# A nanobody against a phosphopantetheine-binding protein

An arginine stood on a loop at one edge of the site, beside a helical surface of valine, methionine and leucine side chains. It belonged to the target, a phosphopantetheine-binding protein from Burkholderiaceae, and the binder was a nanobody.

Target sequence: MKAAIRTILSEVARLDVPVESLDDQADLYAAGLSSLATVHVMLAMENTLGIEIPDRLLTRQLFRSISSLAAAAEQIKQEQEAA

Starting nanobody: EVQLLESGGGEVQPGGSLRLSCAASGFTFNDYVMSWYRQAPGKQREWVSTIDDRGYTAYAESVKGRFTISRDNAKNTLYLQMSSLRAEDTAVYYCAALSLVPAPDDDDILKPVEYWGQGTLVTVKP

Folding the sequences together gives this model.
């Protein structure tokens, strides 16, 4: 999951630093993630991972790090598979 | 009043080209990520392409190399240049705008703001 998130970020997030230079817990907002880039990341996650992010998970914390995005994506995929 | 008005649809032969336009009004165009979606008869709406405020683009695999999304922020207009059209591209094409804004009473919560156009029909003849 984290590798997929890193690919998405490298393609759409336009960070101030290379994604490969960030650890999993690095603050993406501090790395240059803009408010509109969060929208593009959300859409790329939904469209490439085949998930639909519920409104209850749409928080600033969701986009804070690679780990937070990956954890949310794993949770959503598990919920969709159990349905 | 927010409006997204698509135009440029029509009938075309296989291998042909069309350019779709979406005129936006009633909101700050530059604050939104813009997308095209399409819905063929009897199918679920599917994502086609997205372009952000800085011009970075993403495409569904089925349209890569054939479709080009662009935007003109001075004219508040979104475009989709379609080429090498196939029968499976027949659908109603929808313009969409999306943003995430902080909730009024909790700035950690992000509210999606989403607008949709009425659609323009593209028919690729067999």
């Amino acid at each position: 999951m984290k590798a997929a998130i890193r690919t998405i970020l490298s393609e759409v997030a336009r960070l101030d630093v290379p994604v490969e230079s960030l650890d999993d817990q690095a603050d993406l907002y501090a790395a240059g993630l803009s408010s509109l880039a969060t929208v593009h990341v959300m859409l790329a996650m939904e469209n490439t991972l085949g998930i639909e992010i519920p409104d209850r998970l749409l928080t600033r914390q969701l986009f804070r790090s690679i780990s937070s995005l990956a954890a949310a994506a794993e949770q959503i995929k598990q919920e969709q598979e159990a349905a | 009043e927010v409006q997204l008005l698509e135009s440029g649809g029509g009938e075309v032969q296989p291998g042909g080209s069309l350019r779709l336009s979406c005129a936006a009004s009633g909101f700050t165009f530059n604050d939104y990520v813009m997308s095209w979606y399409r819905q063929a008869p009897g199918k679920q709406r599917e994502w086609v392409s997205t372009i952000d405020d800085r011009g970075y683009t993403a495409y569904a695999e089925s349209v890569k190399g054939r479709f080009t999304i662009s935007r003109d922020n001075a004219k508040n207009t979104l475009y989709l240049q379609m080429s090498s059209l196939r029968a499976e591209d027949t659908a109603v094409y929808y313009c969409a705008a999306l943003s995430l804004v902080p909730a009024p009473d909790d700035d950690d919560i992000l509210k999606p703001v989403e607008y949709w156009g009425q659609g323009t029909l593209v028919t690729v003849k067999p």

Each candidate was made from the working design, the best up to that point, and compared with it. All structures and changes in binding came from computation, not measurement. Residues were numbered sequentially along each chain, without an antibody scheme.

## CDR2, CDR1 and the target's R14 and L36

Applied to the starting binder, Y56L was predicted to be beneficial for binding. The CDR2 tyrosine had rested against the target's loop arginine, R14, and leucine kept that contact while also reaching V12. A smaller, branched side chain may have fitted better beside the valine. Elsewhere, the binder's P112 gained a contact with target D55. This candidate became the working design.

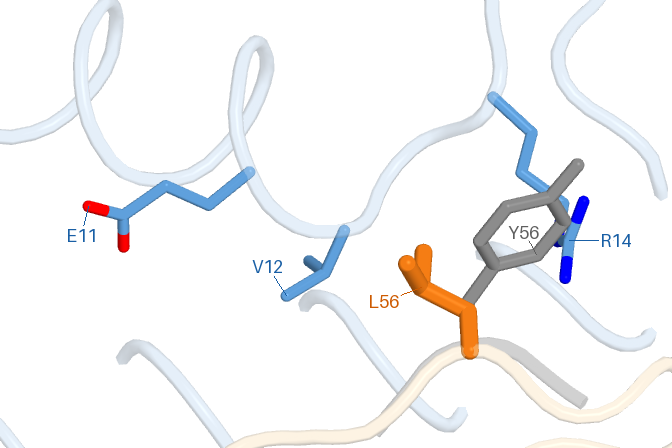
Y56L beside target E11, V12 and R14, with the old side chain in gray, the new one in orange and target residues in blue. These views use one predicted model apiece and draw its polar contacts as dashes; the text counts only contacts that most of the models share.

With D31G engineered into the binder, the target was expected to find it a far looser partner. The CDR1 aspartate had only grazed target L36, yet the glycine variant could not be placed reliably. So slight a contact did not explain the loss, although glycine may have made the loop too flexible. The edit was dropped.

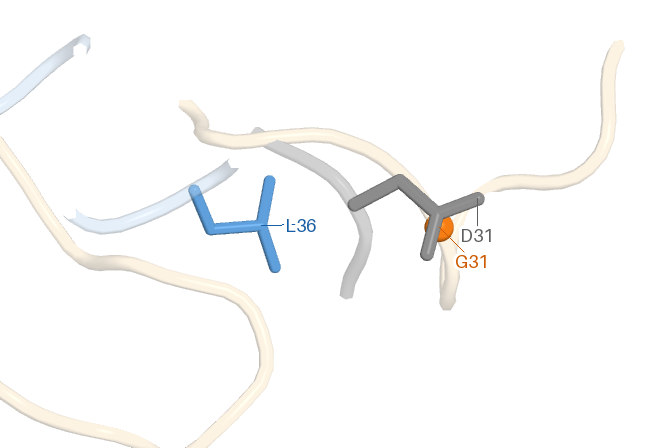
D31G beside target L36.

The predicted effect of L56N with P112L on binding was strongly detrimental. The binder's L56 had lain against target V12 and R14, and its P112, in CDR3, against target D55 and L58. No dependable complex emerged. Polar asparagine may have suited the valine poorly, but the edits could not be judged separately, and neither was kept.

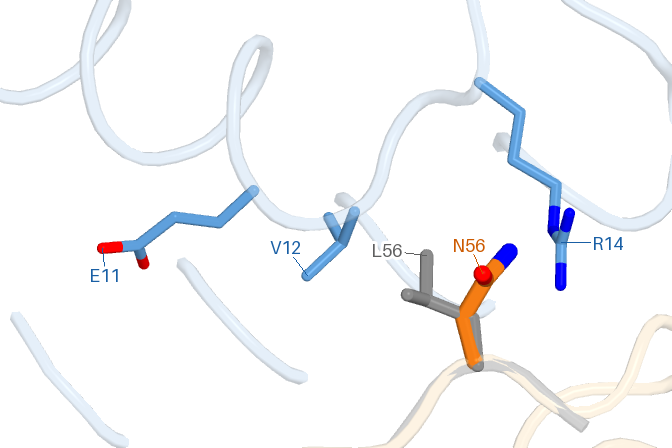
L56N, laid onto the earlier design's pose, near target E11, V12 and R14.

The candidate carrying L56E and D107L fell far below the working design in modelled binding. Glutamate offered a charge complementary to target R14 but removed the leucine that met V12, while the binder's D107 had merely brushed target R60. The candidate's position was too uncertain to show whether any salt bridge formed, and it was set aside.

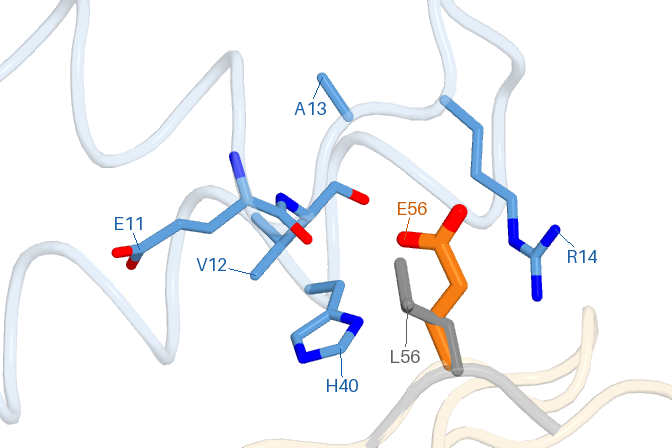
L56E, superimposed on the earlier design's pose, with target E11, V12, A13, R14 and H40.

## The central helix and the arginine loop

The edit L100M made the nanobody a much worse binder in the prediction. This CDR3 leucine had nestled among target V39, M42 and F63, and its replacement left no trustworthy arrangement of the two proteins. Methionine is also hydrophobic, but longer and more flexible, which suggested that the patch was sensitive to shape. Leucine stayed.

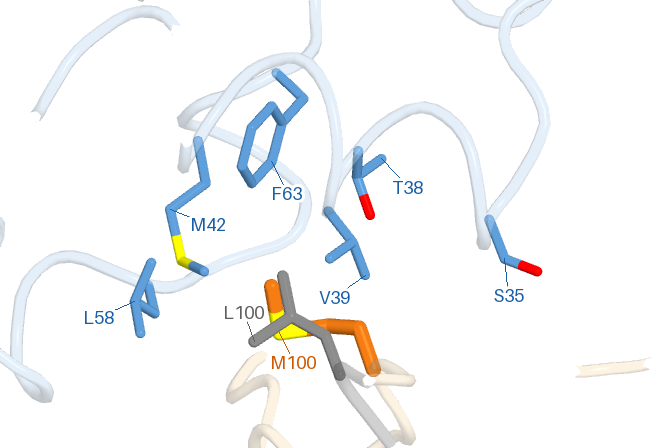
L100M among target T38, V39, M42, L58 and F63.

Applied together, R54E and G55D were predicted to be about neutral for binding. The binder's R54 had held a positive charge against target R14, whereas glutamate formed a salt bridge and a backbone hydrogen bond with it. Binder position 55 only skimmed R14 before and after. The better charge pairing brought no evident gain, perhaps because it cost the charged groups some of their hydration. Neither edit was retained.

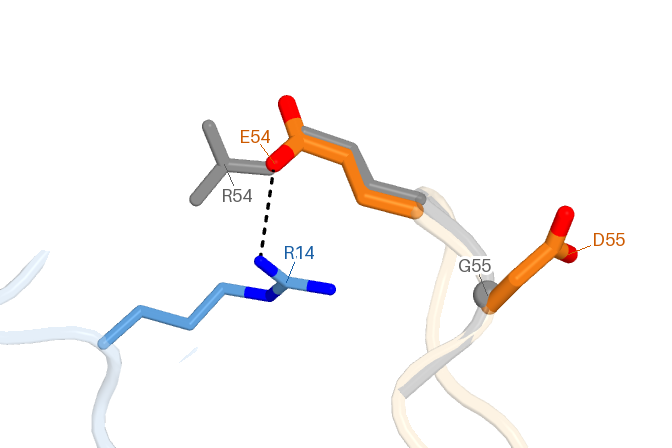
R54E and G55D beside target R14.

With S99R built into CDR3, the target was expected to find the binder an essentially unchanged partner. Serine had lain at the fringe of target L36 and V39, and arginine remained at the fringe of V39. The binder's T50 traded packing against target H40 for a hydrogen bond, and its P112 lost contact with target D55. Position 99 seemed to have room for arginine but little use for it, and serine was kept.

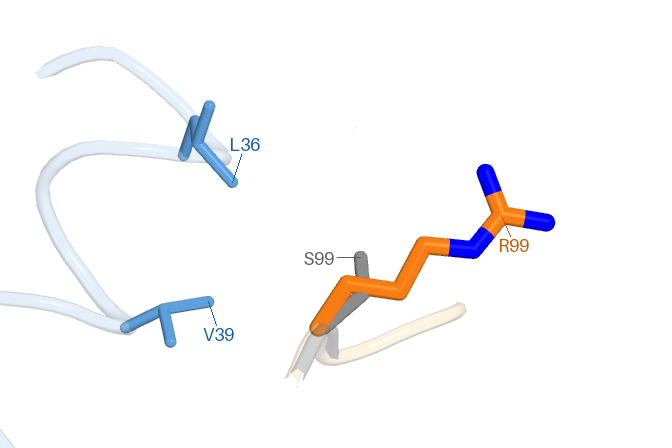
S99R near target L36 and V39.

## CDR3 and the surface around the target's M42

The computed effect of T57A with P112R on binding was favorable. Binder position 57 had no lasting contact as either threonine or alanine. P112 had leaned on target D55 and L58, whereas arginine lay along M42 and L58, formed a salt bridge with E46 and hydrogen-bonded to the backbone of I53. Its hydrocarbon stem and charged tip plausibly suited this mixed surface, although no candidate separated the two edits. Both entered the working design.

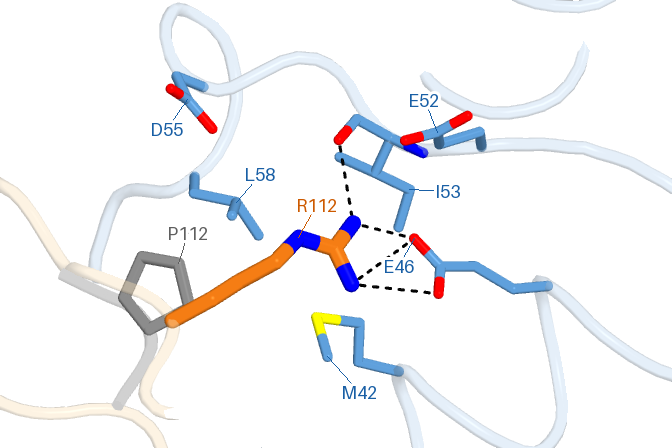
P112R with target M42, E46, I53, D55 and L58.

The N30M and L100I variant greatly underperformed the new working design in predicted binding and had no well-defined position on the target. The binder's N30 had scarcely reached target L36, while L100 had sat against target V39, M42 and F63. Isoleucine branches closer to the backbone than leucine, so a poor fit was again plausible, but N30M may have contributed. Both edits were discarded.

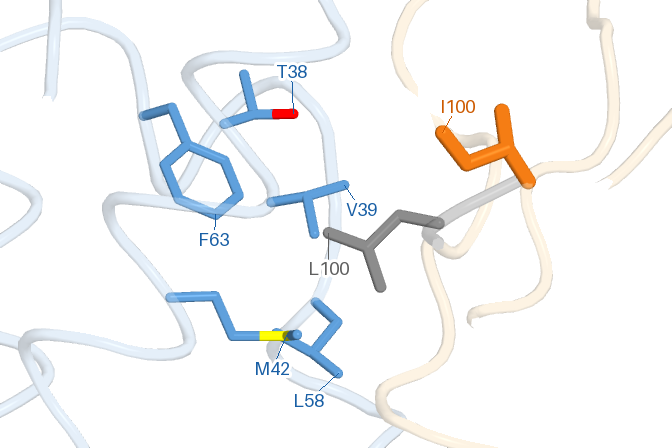
L100I among target T38, V39, M42, L58 and F63.

## CDR2 and CDR3 across the site

Together, G55R and L56R made the nanobody bind far worse in the model. Binder position 55 lost its faint contact with target R14. The arginine at 56 still lay against R14 and hydrogen-bonded to the backbone of target E11, but no longer met V12. That loss and the added positive charge near R14 were both likely costs. The working design stood.

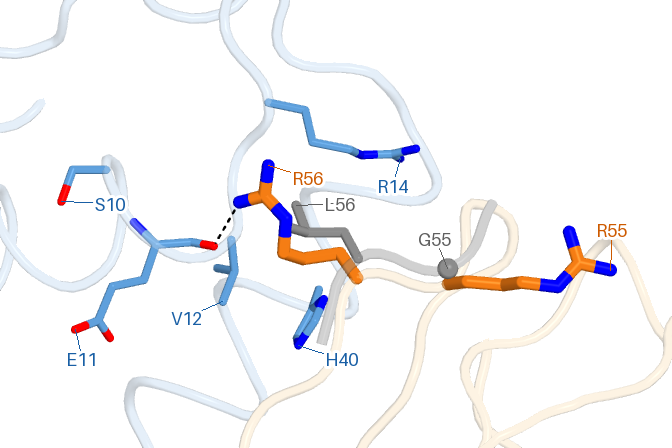
G55R and L56R near target E11, V12, R14 and H40.

Applied as a pair, D53I and L98Q were predicted to be highly detrimental to binding. The binder's D53 had rested on target L36, and its L98 had covered target V39, M42 and L43. The candidate yielded no reliable complex. Glutamine would have brought a polar amide to a nonpolar surface, though either edit could have been responsible. Neither was carried forward.

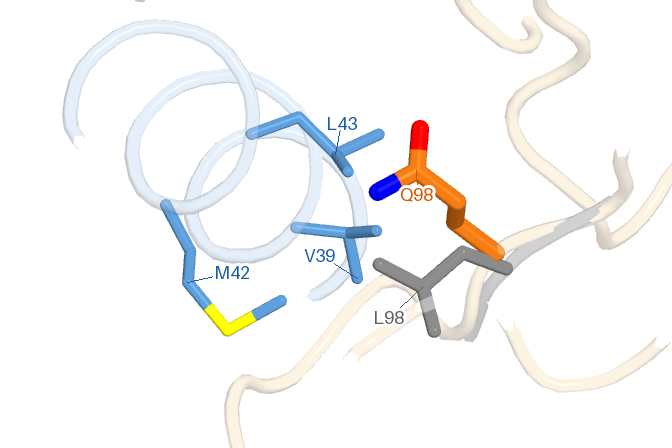
L98Q, laid onto the earlier design's pose, beside target V39, M42 and L43.

With T50Q and R112F introduced, the target was predicted to find the binder a much looser partner. The binder's T50 had hydrogen-bonded to target H40 and fitted against H40 and L43, where glutamine may have been too long. Phenylalanine could not reproduce the polar bonds from R112 to target E46 and I53. The new geometry remained unresolved, and the candidate was dropped.

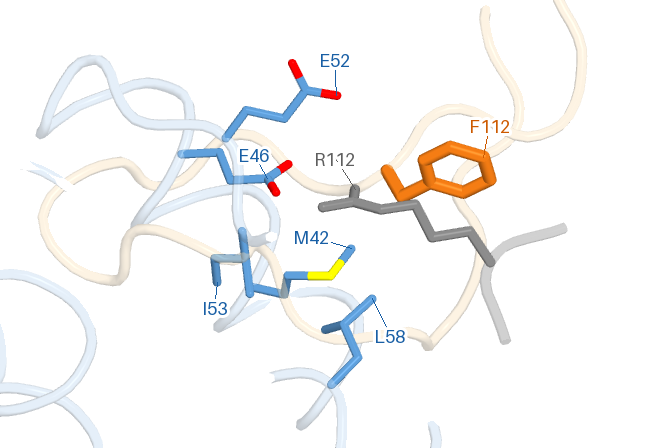
R112F, superimposed on the earlier design's pose, with target M42, E46, I53 and L58.

The effect of D53L alone on modelled binding was severely detrimental. Leucine might have seemed a natural partner for target L36, which the aspartate had contacted, yet the variant could not be positioned with any certainty. The contacts did not explain this. Aspartate may have helped to shape CDR2, and it was retained.

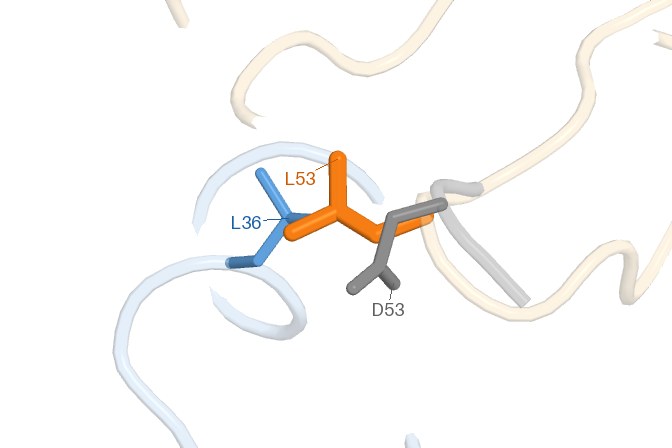
D53L, laid onto the earlier design's pose, next to target L36.

The variant combining D53S and R112Y trailed the working design by a wide margin in predicted binding. Serine shortened the side chain facing target L36, and tyrosine removed the charge that had paired with target E46. No credible complex was obtained, and the loss could not be apportioned between the edits. Both were left behind.

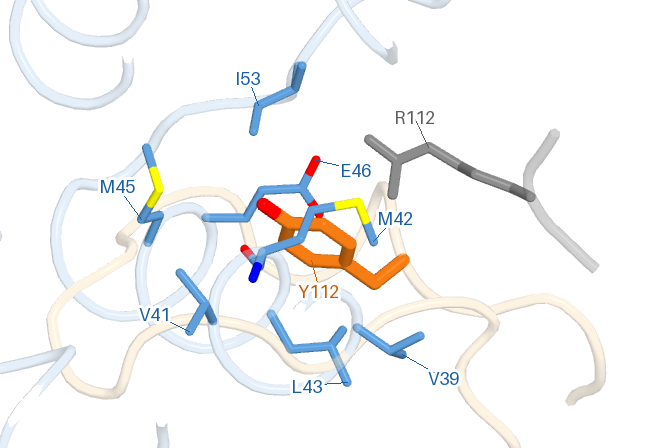
R112Y, overlaid on the earlier design's pose, near target M42, L43, E46 and I53.

## The target's helical face and its L58 to R60 stretch

The edits L100Y and L110M made computed binding far worse. The binder's L100 had met target V39, M42 and F63, while its L110 had spanned target L58, T59, R60 and F63, with a hydrogen bond between its backbone and that of L58. Bulky tyrosine and flexible methionine may have disturbed this shared fit around F63, but the complex was too uncertain to tell. Both leucines stayed.

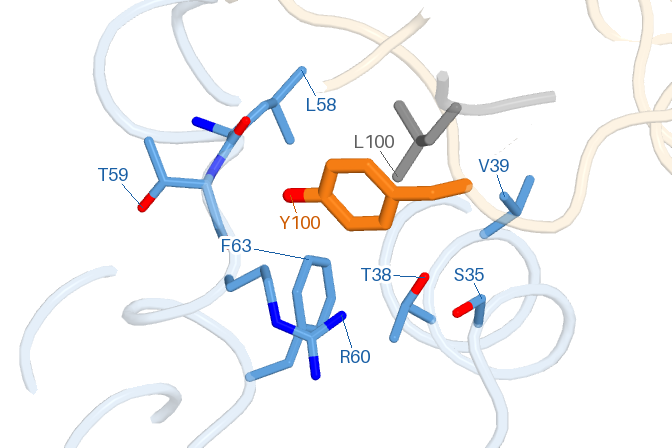
L100Y among target T38, V39, L58, T59, R60 and F63.

Applied to the working design, S35R and T50I were predicted to be very damaging to binding. Arginine pressed against target L43, which serine had hardly reached. Isoleucine kept the contact with L43 but lost both the packing and the hydrogen bond with target H40. Elsewhere, binder L56 reached H40 and binder R112 gained a salt bridge with target D55. The lost hydrogen bond or crowding by the arginine may have outweighed these gains, and the pair was rejected.

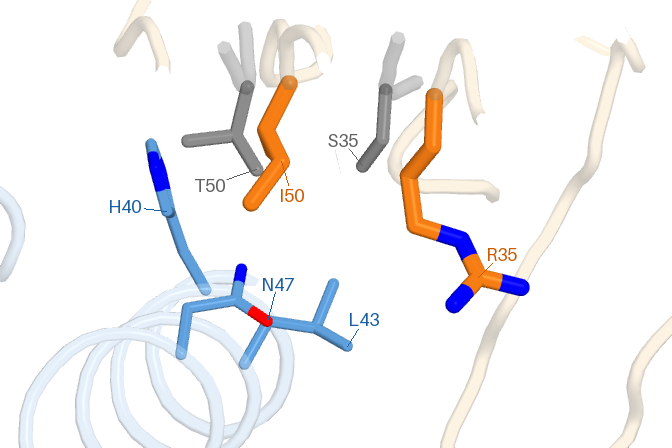
S35R and T50I with target H40, L43 and N47.

The predicted effect of I51L with D108V on binding was sharply unfavorable. The binder's I51 had made only glancing contact with target H40, and its D108 had shared a backbone hydrogen bond with target R60. Valine could in principle make the same bond, so altered loop shape was one possible cause, but there was no dependable structure to inspect. Neither edit was adopted.

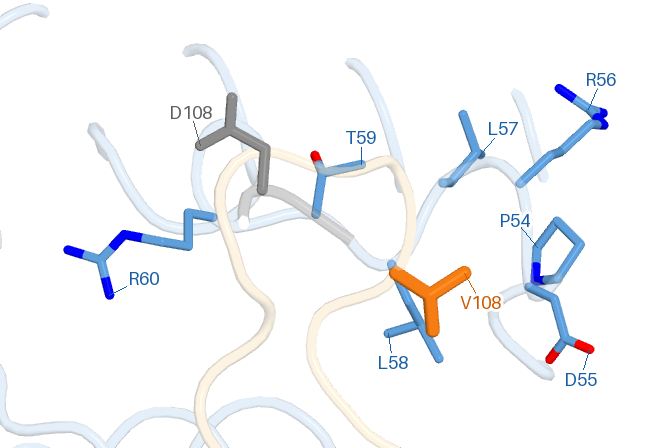
D108V, laid onto the earlier design's pose, beside target residues P54 through R60.

## The interface as a whole

The best design carried Y56L, T57A and P112R. Its predicted binding was far better than that of the starting nanobody, and its interface was modelled with moderate confidence.

Final nanobody: EVQLLESGGGEVQPGGSLRLSCAASGFTFNDYVMSWYRQAPGKQREWVSTIDDRGLAAYAESVKGRFTISRDNAKNTLYLQMSSLRAEDTAVYYCAALSLVPAPDDDDILKRVEYWGQGTLVTVKP

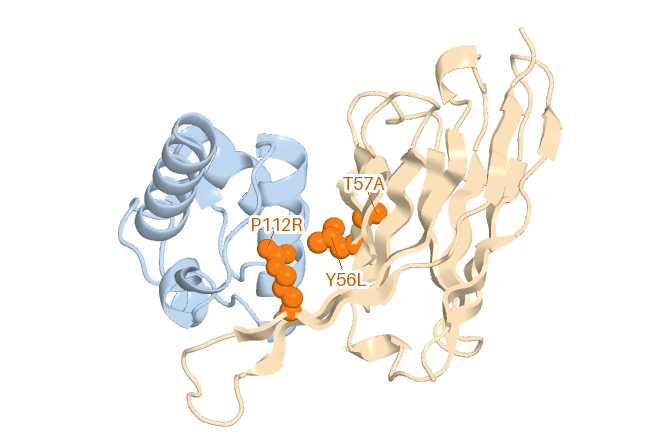
The final complex, with the target in pale blue, the binder in pale orange and side chains that differ from the start as orange spheres.

The predictions favored a hydrophobic center, with the binder's V33, L98 and L100 covering the target helix around V39, M42 and L43, and binder L100 and L110 meeting target F63. Beside it, binder D108 and L110 paired their backbones with target R60 and L58. At the edges, the preferred binder residues were leucine at 56, against target V12 and R14, and arginine at 112, which reached target E46 and I53 but was introduced only alongside T57A. Small polar side chains completed the surface, with binder T50 hydrogen-bonded to target H40 and binder D53 beside target L36.

The clearest edits to avoid were D31G, D53L and L100M, each of which sharply weakened predicted binding on its own. Paired edits argued less directly against polar or charged residues at binder position 56, glutamine at 98, aromatic rings at 112 and larger side chains at 50. Overall, the predictions favored closely fitted leucines on this target's nonpolar patches, with polar partners around them, and an added salt bridge did not always bring a gain.